The binder covers a surface made of strands, loops and a little helix, where nonpolar side chains lie among lysines, arginines and tyrosines. This surface belongs to the target, a cytochrome c domain-containing protein from Campylobacterota.

Target sequence: MKRLLFLLPLLLCADEDFISHYEYGEMLYNQPRGVSCAECHGESGEGKVIVEFRDIHGKKVLRGPDIRKESLTSMINSVNSYHKIMPRYYLTDEEVKAIYDYLQKKNSEYLCESEEGNATK

The starting design, an 84-residue minibinder: GPEYEENVEKLSDELVVEIIVLIFSRSVKGMPFEQAEEAYKYFLENQVPHYPELSPESREKLKNELKEFYKEMKEEYKKKGLIQ

All structures and binding outcomes here come from a computer model, and none is measured. Each variant is built from the reference, the best design so far, and replaces it only by ranking higher. Mutations are always in the binder.

What follows from K10E with F24Y, where the lysine only brushes target K84 and the phenylalanine brushes target V35?

Prediction: The pair is predicted to be tolerated, and the reference stays. Binder E10 has no lasting contact and Y24 still only grazes target V35, suggesting that both positions are peripheral.

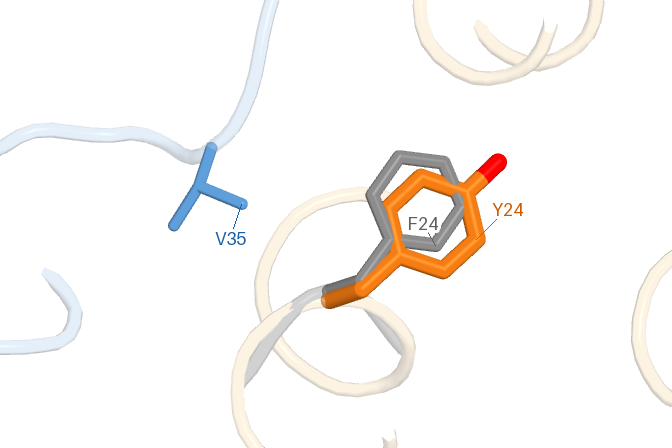
F24Y beside target V35, with the old side chain gray, the new one orange and the target blue. Throughout, dashed lines are the polar contacts of just the one model drawn; a bond that most other predictions lack is treated as absent in the text.

Binder Y51 lies against target K84, I85 and P87 and hydrogen-bonds to the I85 backbone. How does Y51T fare alongside F24V?

Prediction: The variant ranks about level and is not kept. Binder T51 only skims target H83 and K84, and binder V24 has no stable partner. New contacts, from binder F43 to target G34 and binder E53 to target K84, may compensate.

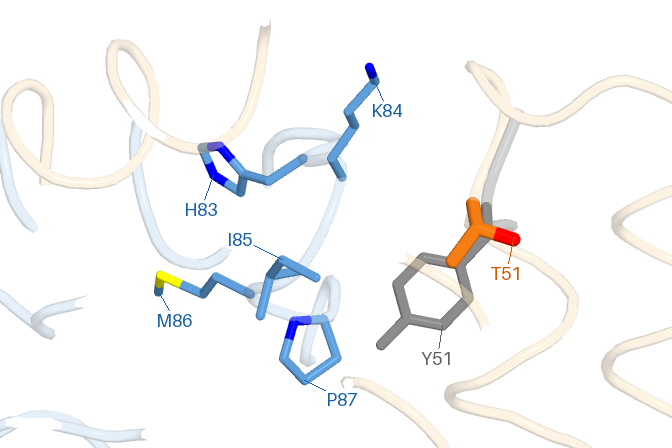
Y51T with target H83 through P87.

What if Y51N replaces that tyrosine, while L11E replaces a leucine resting on target F53?

Prediction: Predicted binding is about unchanged, so the reference stands. Binder N51 meets target Y82 and bonds to the backbone of target H83, perhaps offsetting the lost ring. Binder E11 still touches target F53, but sits near the like-charged target D55.

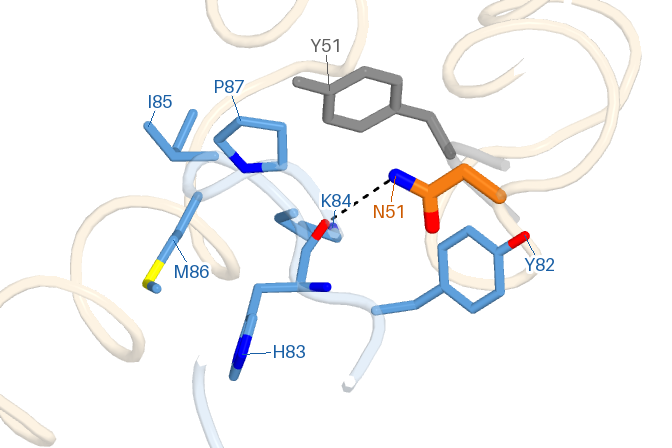
Y51N with target Y82 through P87.

In the binder's first helix, S27 touches target V35 and hydrogen-bonds to the backbone of target G34 and S36. In its second, Y42 leans on target R33. What do S27I and Y42D do?

Prediction: This variant is expected to be a weaker binder. It sits differently, with I27 against target V35 and E39, and D42 out of contact. Isoleucine has no hydroxyl for the serine's bonds, although losing the tyrosine could also be responsible.

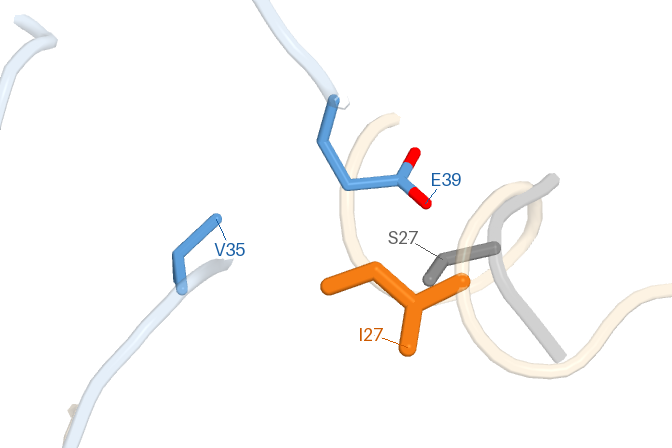
S27I near target V35 and E39, with the old binder laid onto the new pose.

Binder H50, in the second helix, hydrogen-bonds to target Y82 and Y90. What is the effect of H50S?

Prediction: The mutation is predicted to be advantageous and enters the reference. The serine stays against target Y82 and bonds to the backbone of target R88, while binder Q35 gains a bond to target Q31. A small polar residue probably fits closer to this loop's main chain.

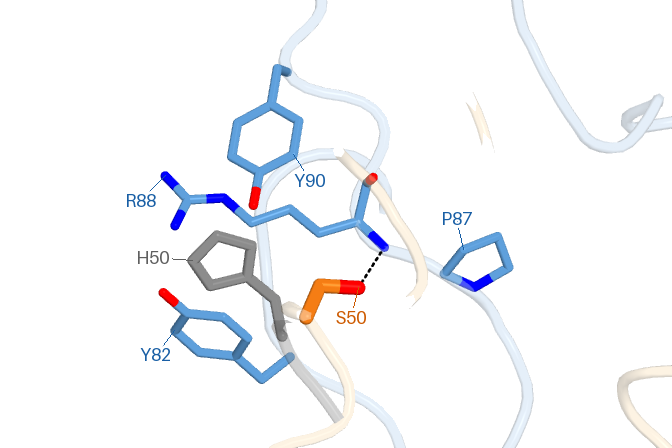
H50S among target Y82, P87, R88 and Y90.

Binder E3 has no regular partner, and binder P52 rests on target Y82. How do the loop mutations E3Y and P52I fare together?

Prediction: The variant ranks higher, and both are carried forward. Binder I52 keeps the contact with target Y82, binder Y3 finds none, and binder E53 loses its salt bridge to target K84. These contacts do not explain the gain.

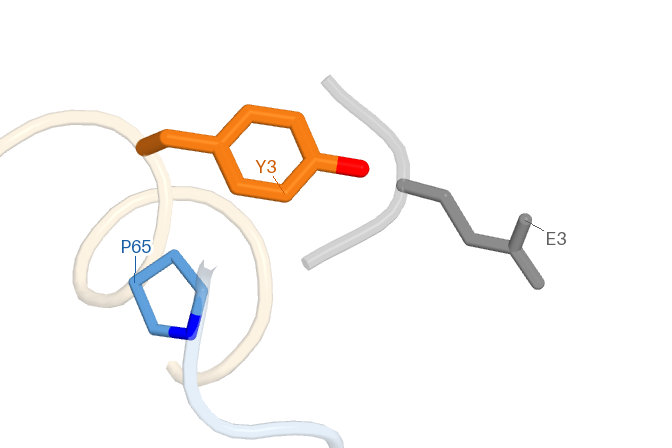
E3Y near target P65, with the old binder superimposed on the new pose.

Binder Y4 lies along target L62 through P65, while binder S50 and Y51 hold the target's Y82 to R88 loop. What happens with Y4D, S50F and Y51I?

Prediction: Predicted binding is much weaker. Binder D4 loses contact, and binder I51 only grazes target H83 and K84. Binder F50 meets target Y82 and Y90 without the serine's backbone bond. Any of these losses could contribute.

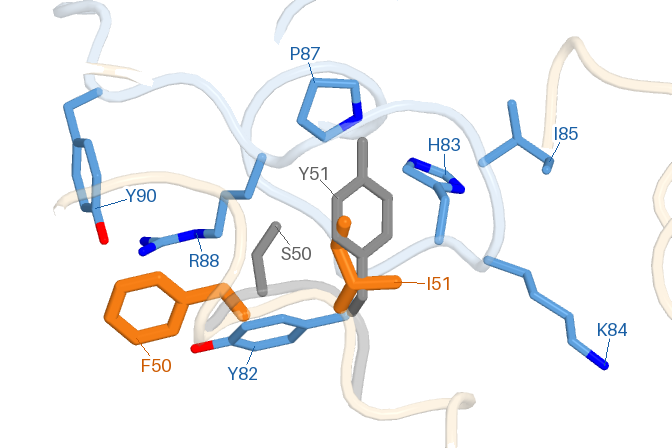
S50F and Y51I with target Y82, K84, I85, P87, R88 and Y90.

Binder A39 and K63 make no consistent target contact, and binder E53 now just brushes target K84. What comes of A39S, E53D and K63L?

Prediction: By the model, this variant is more likely to bind, and it becomes the reference. Binder S39 hydrogen-bonds to the backbone of target G34, while binder D53 and L63 have no partners. Binder Y4 now pairs backbone to backbone with target V61, which binder E5 also touches. The added bonds plausibly help, but no single mutation can be credited.

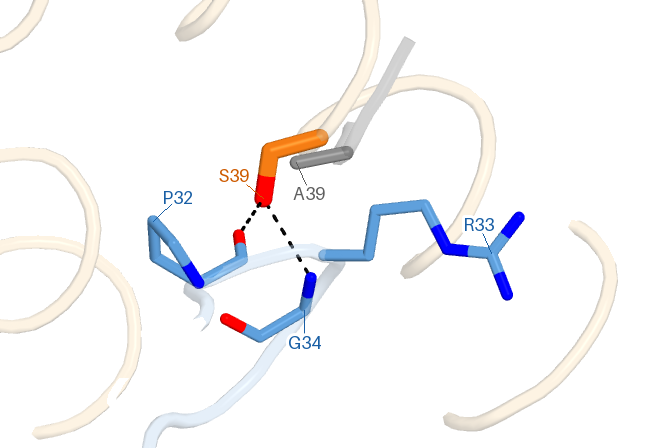
A39S beside target P32, R33 and G34.

In the binder's first helix, L22 grazes target I50 and V51, R26 lies against target E39 and bonds to the target I50 backbone, and V28 has no partner. How do L22V, R26N and V28S fare?

Prediction: They are predicted to be very damaging. The binder moves, and its N-terminal loop loses contacts with target K59 and V61. Binder V22 meets target V51, S28 stays free, and N26 hardly reaches target E39. Asparagine may be too short to replace the arginine's bond.

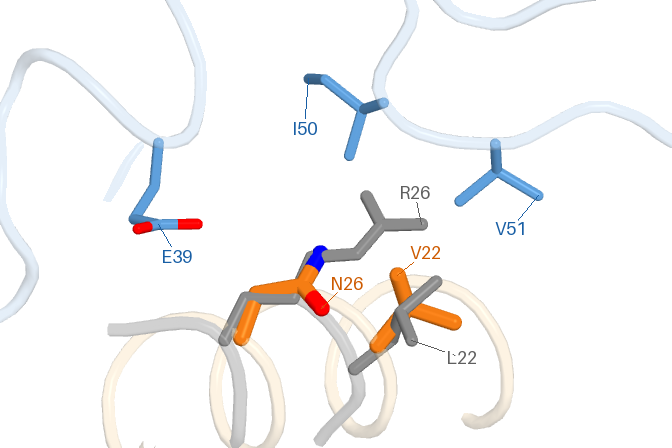
R26N and L22V with target E39, I50 and V51.

Binder Y51 still contacts target K84, I85 and P87. What does Y51A do alone?

Prediction: The variant ranks far lower. Alanine only brushes target H83, and binder L11, F24 and R26 lose contacts too. The tyrosine appears to anchor this reference. The earlier tolerance of threonine and asparagine may reflect their polar groups, their partner mutations or the different surrounding sequence.

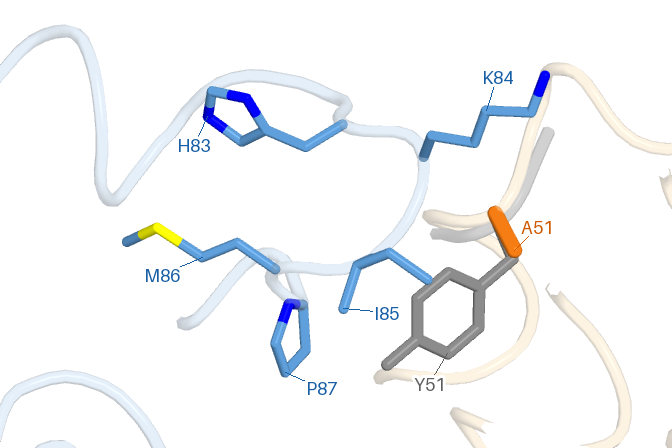
Y51A with target H83 through P87.

Binder Y3 now rests on target K59 and V61, and binder Y51 bonds to the target I85 backbone. What if Y3F and Y51F remove both hydroxyls?

Prediction: A weaker binder is expected. Binder F51 lies against target I85, M86 and P87 without the hydrogen bond, and binder F3 loses its hold. Either hydroxyl could matter, and in this reference the retained ring may explain why the loss is smaller than with Y51A.

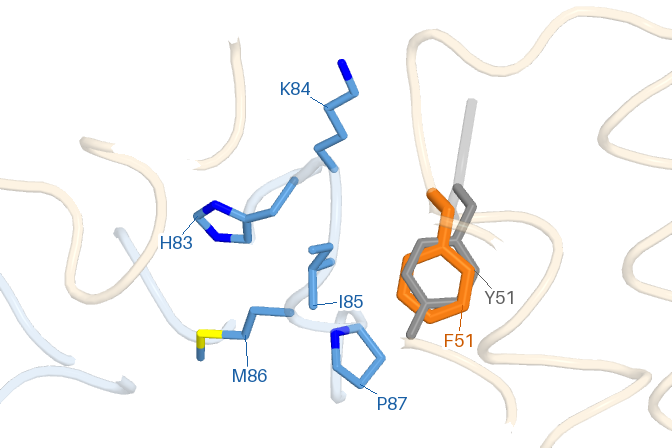
Y51F with target H83 through P87.

Binder Q47 touches target G34 and P87 and bonds to the target V35 backbone. What results from Q47W with Y51I, which replaces the ring lying on target K84, I85 and P87?

Prediction: The model makes this variant far less likely to bind. Binder W47 touches target V35 and P87, and its backbone partner becomes target I85. Binder I51 reaches target K84 and I85 but forms no hydrogen bond. Nonpolar bulk seems a poor substitute for the original bonds.

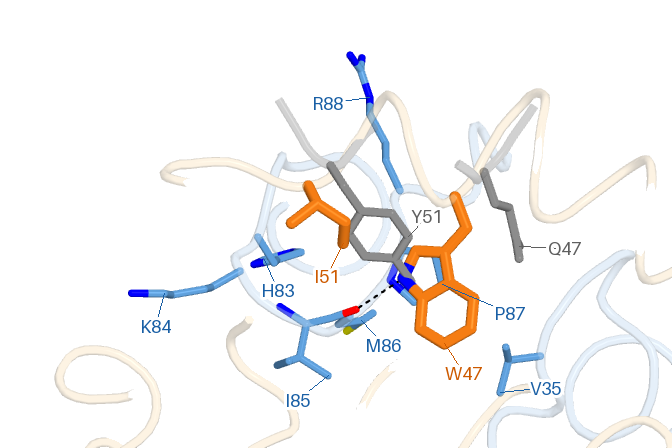
Q47W and Y51I with target V35 and H83 through R88.

Binder I19, in the first helix, nestles among target V51, L62 and I85. What is the effect of I19V?

Prediction: The mutation is predicted to be tolerated, and the reference is unchanged. Valine no longer reaches target V51 but keeps target L62 and I85, so a slightly smaller nonpolar side chain apparently suffices.

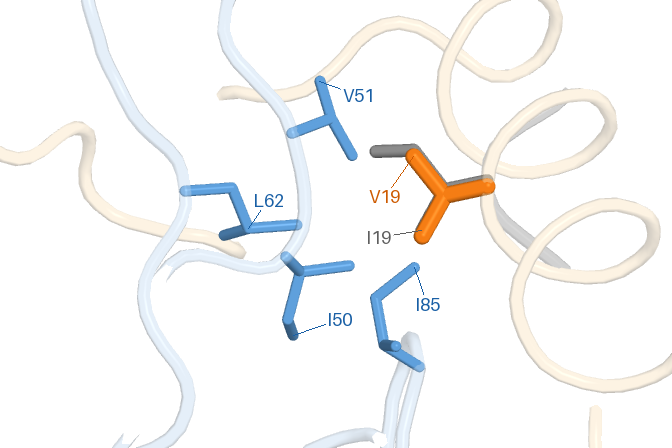
I19V with target I50, V51, L62 and I85.

Q47W replaces the glutamine between target G34 and P87, this time with Y3K, which replaces the ring on target K59 and V61. How does that rank?

Prediction: It ranks far lower. Binder W47 contacts target V35, P87 and Y89 with no hydrogen bond, and binder K3 disengages, possibly repelled by target K59. Tryptophan may be too large between the two target loops, though no variant tests it alone.

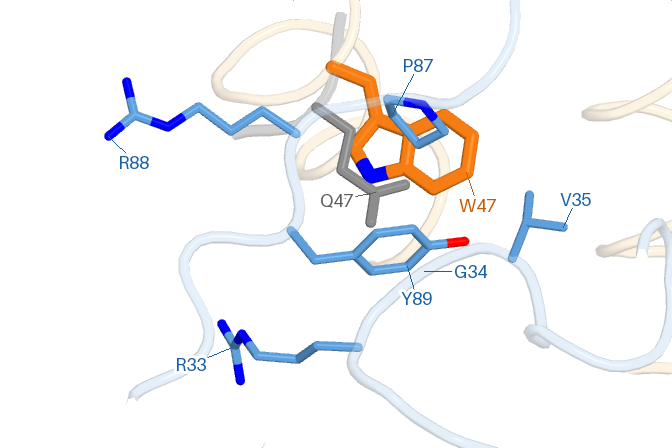
Q47W with target R33 through V35 and P87 through Y89.

Binder E5 touches target V61 and forms a salt bridge with target R63, while binder F43 covers target G34 and V35. What do E5L and F43S do?

Prediction: Predicted binding is far weaker. The binder settles differently, with L5 on target L62 and I85 and S43 out of contact. Binder Y3 and Y4 also let go of target V61. Losing the charge pair, the aromatic cover or both could be responsible.

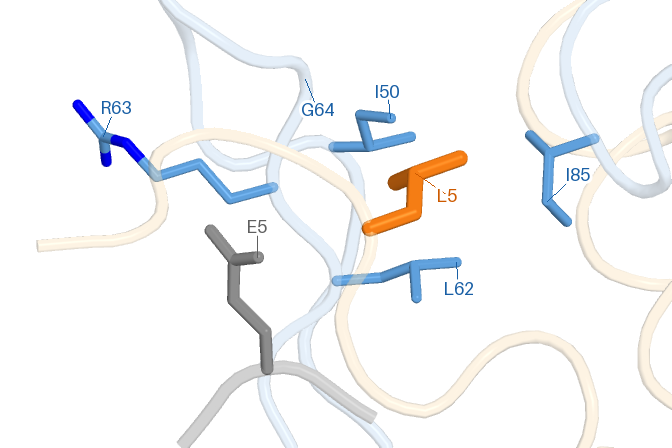
E5L near target I50, L62, R63, G64 and I85, with the old binder overlaid on the new pose.

Binder S27 now sits against target V35 and S36 and bonds to the S36 backbone. What follows from S27R alone?

Prediction: The variant is expected to be a much weaker binder. Arginine touches target G34 and V35 without that bond, and the displaced binder loses N-terminal contacts with target K59 and V61. Together with the isoleucine variant, this suggests a tight site suited to a small polar residue.

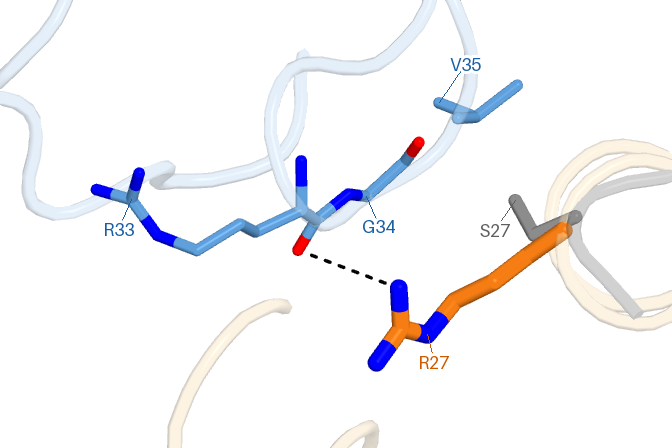
S27R beside target R33, G34 and V35, with the old binder laid onto the new pose.

Binder Y3 rests on target K59 and V61, and binder F24 now lies against target G34. How do Y3W and F24T fare?

Prediction: The pair is predicted to be damaging. Binder W3 spreads over target E52, K59, K60 and V61, but binder T24 has no partner. Binder E6 leaves target K60 and approaches the like-charged target D55, and binder F43 loses target G34. These costs may outweigh the larger ring's contacts.

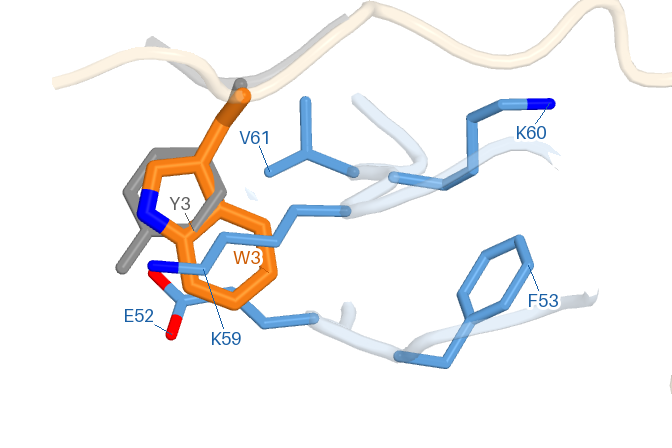
Y3W with target E52, F53, K59, K60 and V61.

The best design overall carries E3Y, A39S, H50S, P52I, E53D and K63L. It ranks far higher than the start, and its interface is predicted with confidence.

Final sequence: GPYYEENVEKLSDELVVEIIVLIFSRSVKGMPFEQAEESYKYFLENQVPSYIDLSPESREKLLNELKEFYKEMKEEYKKKGLIQ

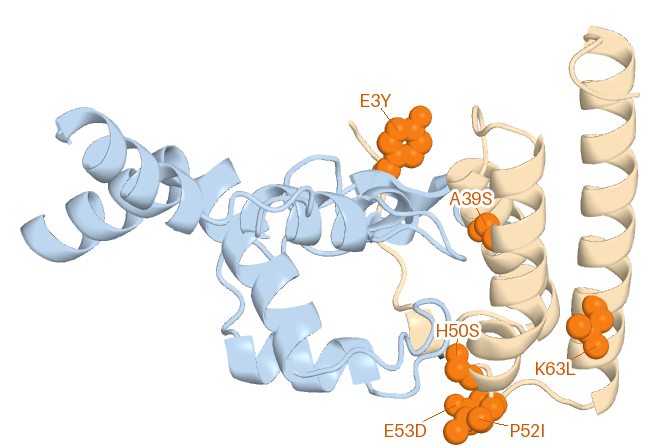
The whole final complex, with the target pale blue, the binder pale orange and the side chains that differ from the start as orange spheres.

The predictions favor a binder that covers the target's nonpolar residues and hydrogen-bonds to the exposed backbone around them. On the target's Y82 to R88 loop, that means tyrosine at binder position 51 and a small serine at 50. Around target G34 to S36, it means serine at binder position 27 and, on the evidence of combined mutations, serine at 39, phenylalanine at 43 and glutamine at 47.

Along the target's strands, binder position 19 accepts isoleucine or valine against target L62 and I85. Less certainly, the model prefers a long arginine at binder position 26, and an N-terminal loop that pairs with target V61, with tyrosine at 3 and glutamates at 5 and 6 facing target R63 and K60. The changes to avoid, by these predictions, are bulk at binder positions 27 and probably 47, alanine or isoleucine at 51, and probably short replacements at 26 and 43.